# Reading a nanobody interface on a cupin domain, mutant by mutant

The surface this nanobody covers combines a strand bearing a tryptophan, a short helical stretch with an aspartate beside a leucine, and loops that mix nonpolar and polar side chains. It belongs to an (S)-ureidoglycine aminohydrolase cupin domain-containing protein from Pseudomonadota. All structures and binding effects here come from computation, and none has been measured.

Target sequence: MSLTPIPKGITLDQLDPWGTVADLGSEILEGDPRAFGRMTDGAPDSPVSAAFFGTTRSRFRMVYPFNEQATVVTGAVRLTDESTGQSTHFGVGDSWFVTKGTPVLWEILSDSFVKHYHAVA

Starting nanobody (VHH): EVQLVESGGGVVQPGGSLRLSCAASGFTLSRYLMYWYRQAAGIERELIAAIFPSGSKWYVDSVKGRFTISRDNSENTMYLQMNSLRAEDTGLYYCARNRSRNIFDTDLSRRIWGQGTLVTVSS

Folding the sequences together gives this model.
């Protein structure tokens, strides 16, 4: 058991490359978004984990593989729940919860973007 | 058919080194999050190292500084260089592939596993 601080203001250059968002199961619509991340709790195989994730200006679709609570750390994103058509803008400090199986359109509105998330598979 | 075949295990003295190989067939290794696990007798498998599609690496604390994960994309093979081996490193070593290219797919029941290679560290 431990307490781990989640620092504010983490930028993309402080994260490790993970591949592309297509390697995360996303369909890239616009841009060349590379995926960056760093675990803050759990291992890469953990069903419950926490991490920073970041990418660059782009548009892509994904179906969520886990339940997720996330908070924007840098930049801004517009997320569209494609099951309902509802779009919401999220800037620094804004949070969302999304359930496993939700089809989401991601639109990164800033040159770089970082969130912190907690995921439960 | 997707297959992973480990090799390179053996008997080695404490302080010694071994290099394990994981030959992949049926898929492009660099497109997936790839793992090394170990299993000591009577214990659940433990994730010890991972390599992301980008080449970024993760290690459990007990092996940091001693083990190095790597891959050779032209040979479609992943490696684990194990240095400064200790008796507690003894076990079956497995390579595994994430079941899908989605690195967020963390369900262990969906891994693709090799058969394992035995490493014994004893004097």
């Amino acid at each position: 058991m431990s307490l781990t601080p989640i620092p504010k203001g983490i930028t993309l250059d402080q994260l490790d490359p993970w591949g592309t968002v297509a390697d995360l199961g996303s369909e890239i619509l616009e841009g060349d978004p590379r995926a960056f991340g760093r675990m803050t709790d759990g291992a890469p195989d953990s069903p419950v984990s926490a991490a920073f994730f970041g990418t660059t200006r782009s548009r892509f679709r994904m179906v969520y593989p886990f339940n997720e609570q996330a908070t924007v750390v840098t930049g801004a994103v517009r997320l569209t729940d494609e099951s309902t058509g509802q779009s919401t803008h999220f800037g620094v400090g804004d949070s969302w919860f999304v359930t496993k199986g939700t089809p989401v359109l991601w639109e990164i509105l800033s040159d770089s973007f970082v969130k912190h998330y907690h995921a439960v598979a | 058919e997707v297959q992973l075949v480990e090799s390179g295990g053996g008997v080695v003295q404490p302080g010694g080194s071994l290099r394990l190989s994981c030959a992949a067939s049926g898929f492009t290794l660099s497109r997936y999050l790839m793992y090394w696990y170990r299993q000591a007798a009577g214990i659940e498998r433990e994730l010890i190292a991972a390599i992301f599609p980008s080449g970024s690496k993760w290690y459990v604390d007990s092996v940091k500084g001693r083990f190095t994960i790597s891959r050779d994309n032209s040979e479609n093979t992943m490696y684990l260089q194990m240095n400064s081996l200790r008796a507690e490193d003894t076990g079956l070593y497995y390579c595994a592939r994430n079941r899908s290219r989605n690195i967020f797919d963390t369900d262990l029941s969906r891994r693709i596993w090799g058969q394992g290679t035995l490493v014994t560290v004893s004097s």

Residues are numbered sequentially along each chain, without an antibody numbering scheme. On the target, the strand carries Asp16 to Gly19, the helix holds Asp23 and Leu24, and the loops include Gly42 to Pro47, Pro65 and Phe66. The binder's CDR2 loop lies along the strand and reaches target Pro44, while its CDR3 loop covers the helix and nearby loops. Each mutant is built on the running best, initially the starting nanobody, and compared with it.

## Phenylalanine 52 to tyrosine, phenylalanine 104 to leucine

Q: Is this double mutant predicted to bind more tightly than the starting nanobody?

A: Yes, more tightly, and both mutations carry forward. In CDR2, Tyr52 keeps the old ring's contact with target Trp18 but leaves Pro44. In CDR3, the smaller Leu104 gives up target Trp18 while staying against Leu24, Pro65 and Phe66. These losses do not explain the gain, and neither mutation can be credited alone.

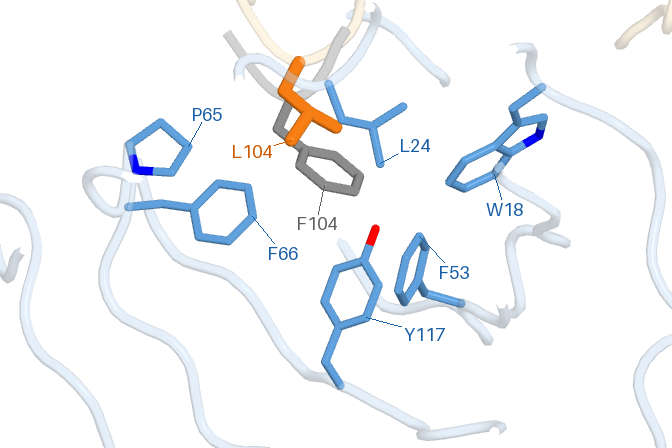
Phenylalanine 104 to leucine, with the old side chain in grey, the new in orange, and target residues including Trp18, Leu24, Pro65 and Phe66 in blue. Dashes in these pictures mark polar contacts in a single prediction; a bond that most other predictions lack is treated as absent in the text.

## Leucine 108 to isoleucine

Q: Will isoleucine at this CDR3 position let the binder engage the target more strongly in the model?

A: No, about as strongly, so leucine stays. Leu108 rests against target Asp45, which isoleucine only grazes. That contact probably contributes little.

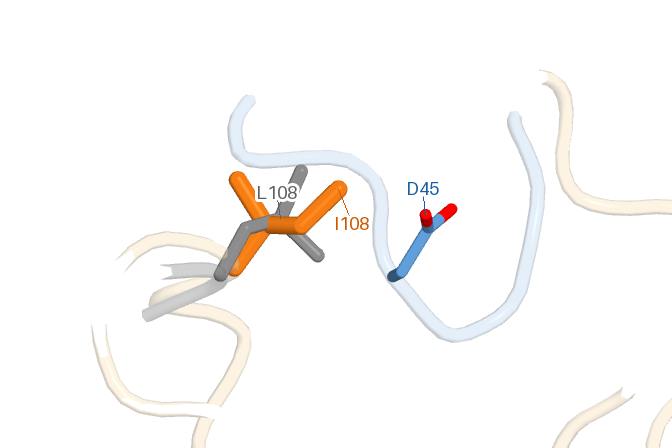
Leucine 108 to isoleucine beside target Asp45.

## Tryptophan 58 to phenylalanine

Q: Is complex formation predicted to be favoured or disfavoured by this smaller CDR2 ring?

A: Strongly disfavoured, and tryptophan is kept. Trp58 lies against target Ala43 and Pro44, whereas the mutant cannot be placed reliably on the target. The broad double ring may cover this loop in a way that a single ring cannot.

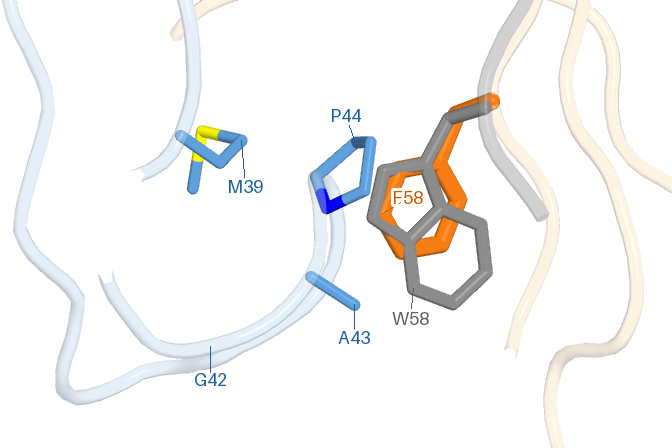
Tryptophan 58 to phenylalanine near target Met39, Gly42, Ala43 and Pro44.

## Serine 56 to methionine, threonine 106 to asparagine

Q: In the model, does this mutant bind more tightly than the running best does?

A: No, less tightly, and both mutations are dropped. Ser56 in CDR2 hydrogen-bonds to the backbone of target Pro17, and methionine trades that bond for contact with Asp16 and Trp18. In CDR3, Asn106 still touches target Asp45 and adds a hydrogen bond to the Ser46 backbone.

Elsewhere, binder Pro53 meets target Asp23, binder Asn102 bonds to the target's Leu24 backbone, and binder Leu104 leaves target Pro65. Losing the bond to the strand may outweigh the gains, though the two mutations are not separated.

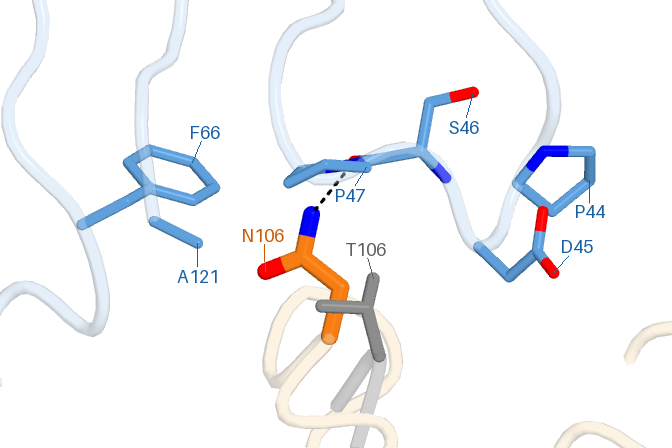
Threonine 106 to asparagine near target Pro44, Asp45, Ser46 and Pro47.

## Isoleucine 103 to lysine

Q: Is lysine at this CDR3 position expected to let the binder engage more strongly?

A: No, far less strongly, so isoleucine remains. Ile103 nestles against target Trp18 and Leu24, and its backbone hydrogen-bonds to that of target Asp23. With lysine, no dependable arrangement emerges. A likely reason is the cost of drawing a charge out of water onto a nonpolar patch, even with an aspartate nearby.

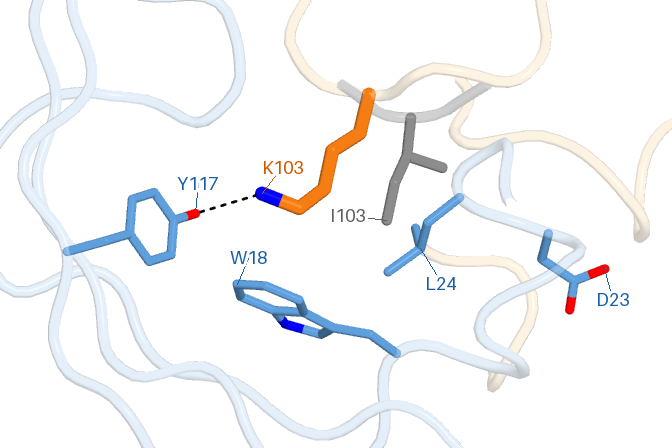
Isoleucine 103 to lysine near target Trp18, Asp23, Leu24 and Tyr117.

## Tyrosine 52 to isoleucine, leucine 104 to phenylalanine

Q: Do these mutations favour or disfavour the computed complex?

A: They strongly disfavour it, and neither is kept. Binder Tyr52 normally touches target Trp18, and binder Leu104 meets target Leu24, Pro65 and Phe66, but the mutant's placement is too uncertain to read. Since the starting nanobody accommodates Phe104, suspicion falls mainly on losing the aromatic ring at position 52.

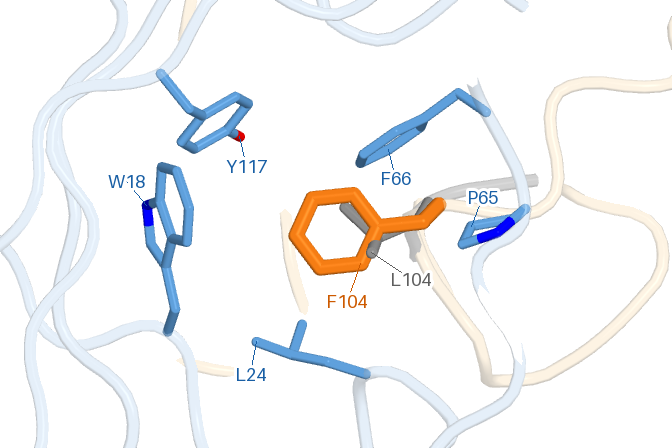
Leucine 104 to phenylalanine among target Trp18, Leu24, Pro65 and Phe66.

## Serine 54 to alanine

Q: Is this CDR2 mutant predicted to bind more tightly than the running best?

A: Yes, far more tightly, and it becomes the running best. Serine hydrogen-bonds to the backbone of target Pro17. Alanine loses that bond, keeps contact with Pro17 and Trp18, and forms a hydrogen bond between its own backbone and that of Trp18. Binder Tyr52 also regains target Pro44. Removing the hydroxyl may let the loop settle into a better pairing with the strand.

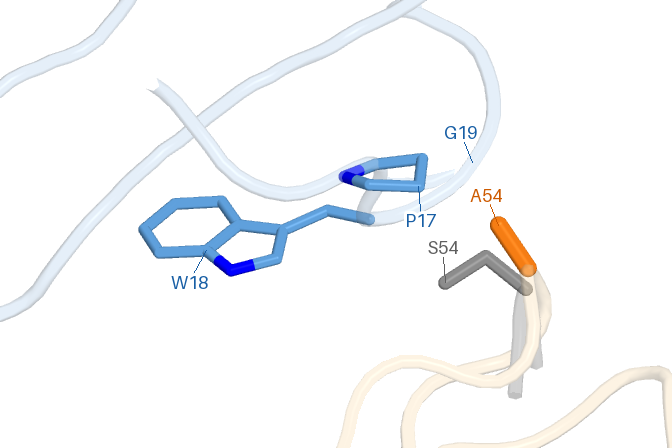
Serine 54 to alanine beside target Pro17, Trp18 and Gly19.

## Leucine 33 to methionine, serine 56 to glycine

Q: Will this pair let the modelled binder engage the target more strongly?

A: Yes, far more strongly, and both join the running best. In CDR1, Leu33 hardly reaches target Pro44, whereas the longer methionine lies against it. Gly56 replaces serine's hydrogen bond to target Pro17 with one between backbones. Binder Trp58 gains target Met39, while binder Tyr52 leaves Pro44. Better coverage of the loop and a closer approach to the strand are both plausible causes, and their shares are unknown.

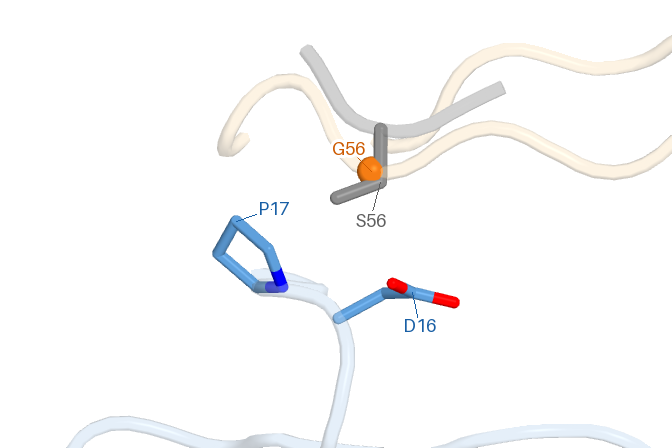
Serine 56 to glycine beside target Asp16 and Pro17.

## Tyrosine 35 to phenylalanine, threonine 106 to valine

Q: Is complex formation favoured or disfavoured by losing these hydroxyl groups?

A: Neither; predicted formation is essentially unaffected, and the running best stands. Either ring at binder position 35 only brushes target Pro44. Val106 keeps threonine's contacts with target Asp45 and Ser46 and adds Pro47. Neither hydroxyl appears important.

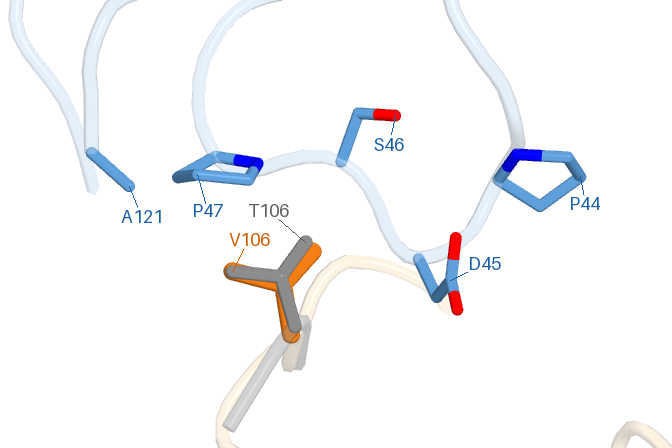
Threonine 106 to valine near target Asp45, Ser46 and Pro47.

## Proline 53 to isoleucine, isoleucine 103 to glycine

Q: Is this mutant computed to bind more tightly than the running best?

A: No, less tightly, and both mutations are set aside. Ile53 touches target Asp23 as proline does. Gly103 keeps the backbone bond to target Asp23 but has no side chain to lay against Trp18, Asp23 and Leu24. Binder Ala54 also loses its backbone bond to target Trp18, and binder Asn102 leaves target Leu24. Uncovering the nonpolar patch is a likely cost, though replacing the rigid proline may also unsettle CDR2.

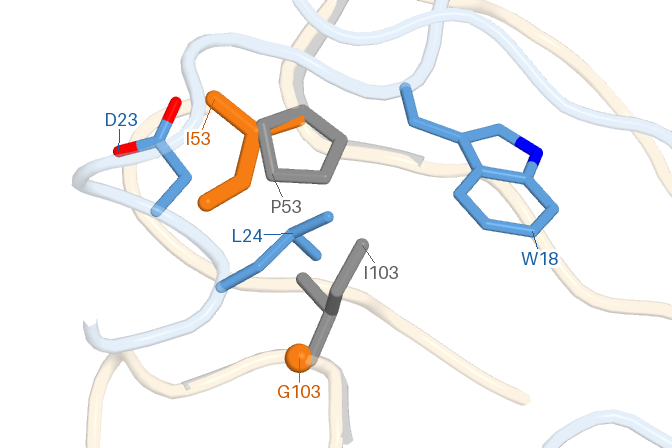
Isoleucine 103 to glycine and proline 53 to isoleucine near target Trp18, Asp23 and Leu24.

## Threonine 106 to tyrosine

Q: Is tyrosine here predicted to let the binder engage more strongly?

A: No, about as strongly, so threonine stays. The ring reaches beyond target Asp45 and Ser46 to Phe66 and Ala121. Meanwhile, binder Tyr37 loses its packing against target Asp45, and binder Asn102 leaves target Leu24. The gains and losses may cancel, so touching more of the target need not help.

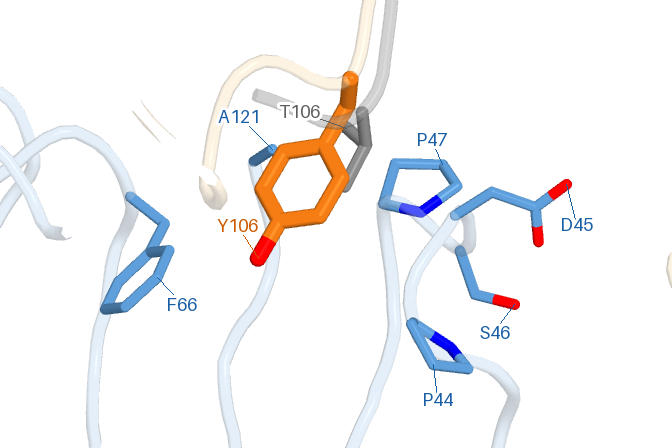
Threonine 106 to tyrosine near target Asp45, Ser46, Phe66 and Ala121.

## Glycine 56 to phenylalanine

Q: Is the modelled complex favoured or disfavoured by a ring at this position?

A: Strongly disfavoured, and glycine stays. Phenylalanine touches target Asp16 but forfeits the backbone bond to Pro17. Binder Ala54 loses its bond to target Trp18 and binder Trp58 leaves target Met39, although binder Asn102 gains target Gly25. As with methionine here, bulk seems to push CDR2 out of its pairing with the strand.

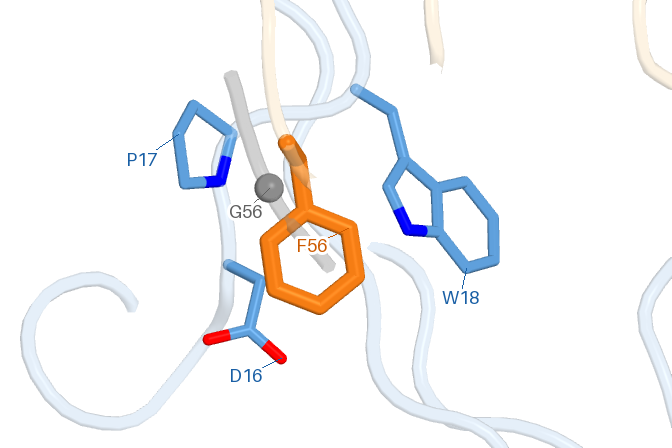
Glycine 56 to phenylalanine beside target Asp16, Pro17 and Trp18.

## Tyrosine 52 to glutamate

Q: Is the glutamate mutant expected to bind more tightly than the running best?

A: No, far less tightly, so tyrosine is retained. Tyr52 leans on target Trp18, while the mutant finds no convincing position on the target. A carboxylate probably suits this nonpolar spot poorly. Together with the mutant carrying isoleucine here, this suggests a preference for an aromatic ring.

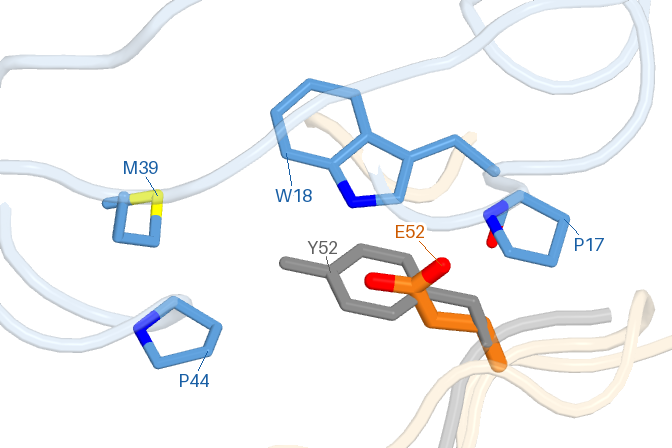
Tyrosine 52 to glutamate near target Pro17, Trp18, Met39 and Pro44.

## Isoleucine 103 to leucine, threonine 106 to leucine

Q: Will these leucines let the binder engage more strongly in the model?

A: No, about as strongly, and neither is adopted. Leu103 reproduces isoleucine's contacts with target Trp18, Asp23 and Leu24, including the backbone bond. Leu106 keeps target Asp45 but leaves Ser46. Binder Tyr37 and Asn102 stop resting against target Asp45 and Leu24, respectively. Position 103 seems to need nonpolar bulk more than a particular branching pattern.

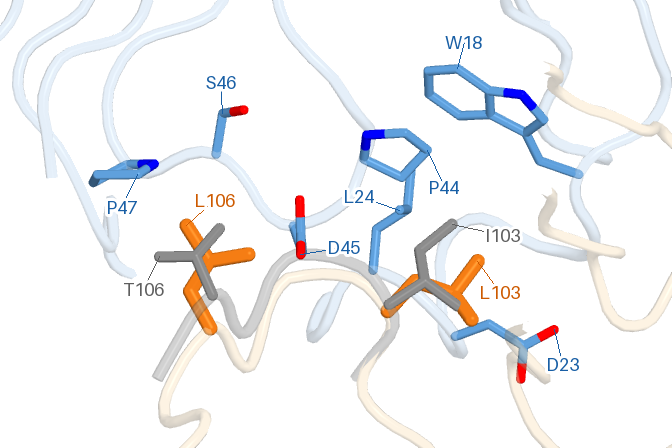
Isoleucine 103 to leucine and threonine 106 to leucine near target Trp18, Asp23, Leu24, Asp45 and Ser46.

## Alanine 54 to glutamate, lysine 57 to asparagine

Q: Is predicted complex formation favoured or disfavoured by this CDR2 pair?

A: Disfavoured, and the running best is unchanged. Glu54 keeps alanine's contacts and backbone bond, reaches target Gly19, and forms a salt bridge with target Arg34. Either residue at binder position 57 only skims target Asp16, and binder Asn102 loses target Leu24. The contacts do not readily explain the decline. The salt bridge may fail to repay the cost of stripping water from glutamate, or losing lysine's charge may matter.

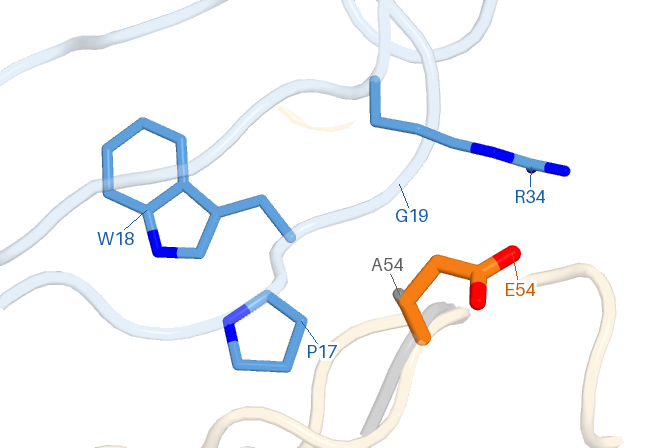
Alanine 54 to glutamate near target Pro17, Trp18, Gly19 and Arg34.

## Alanine 54 to valine, glycine 55 to proline

Q: In the model, does this mutant bind more tightly than the running best?

A: No, far less tightly, and both mutations are dropped. Val54 touches target Gly19 as well as Pro17 and Trp18, but the backbone bond to Trp18 disappears. Gly55 grazes target Pro17, whereas proline makes no consistent contact. Binder Tyr52 gains a hydrogen bond to target Trp18. Branched valine and cyclic proline both restrict the backbone, so either could distort the loop.

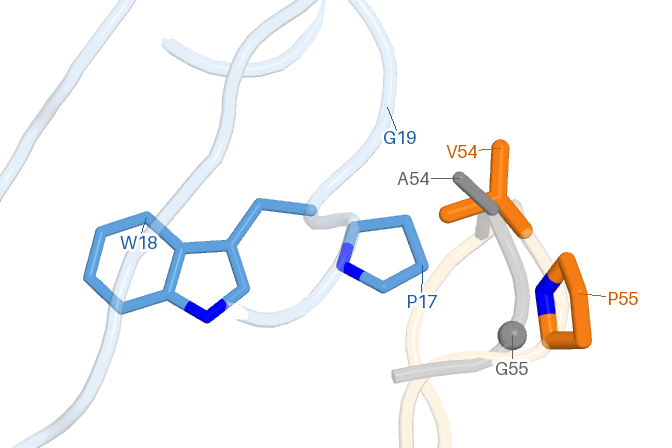
Alanine 54 to valine and glycine 55 to proline beside target Pro17, Trp18 and Gly19.

## What this target wants from a binder

The best design overall carries leucine 33 to methionine, phenylalanine 52 to tyrosine, serine 54 to alanine, serine 56 to glycine and phenylalanine 104 to leucine. It is predicted to bind far more tightly than the starting nanobody, with a confidently modelled interface.

Its sequence: EVQLVESGGGVVQPGGSLRLSCAASGFTLSRYMMYWYRQAAGIERELIAAIYPAGGKWYVDSVKGRFTISRDNSENTMYLQMNSLRAEDTGLYYCARNRSRNILDTDLSRRIWGQGTLVTVSS

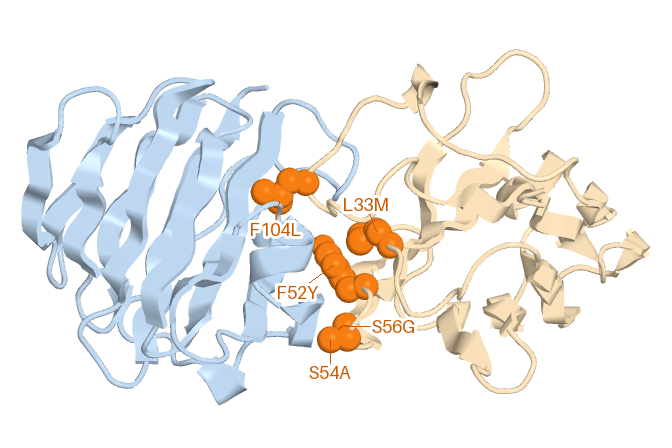
The whole complex, with the target in pale blue, the binder in pale orange, and side chains that differ from the start as orange spheres.

Along the strand, the predictions favour small binder residues, Ala54 and Gly56, whose backbones hydrogen-bond to target Trp18 and Pro17. Around target Trp18 and Leu24, they favour nonpolar cover from aromatic Tyr52, isoleucine or leucine at 103, and Leu104, which extends to target Pro65 and Phe66. Over target Pro44, they favour the broad ring of Trp58, accompanied by Met33. Binder Arg101 forms a salt bridge with target Asp23 and binder Tyr37 hydrogen-bonds to target Asp45, though no mutant tests either.

Binder positions 35, 106 and 108 appear to tolerate some change without gaining from it. The predictions argue against bulk at 56, a smaller ring at 58, a nonaromatic residue at 52, and lysine at 103. Less certainly, because the mutations come in pairs, they also argue against glycine at 103 and larger or stiffer residues at 54 and 55.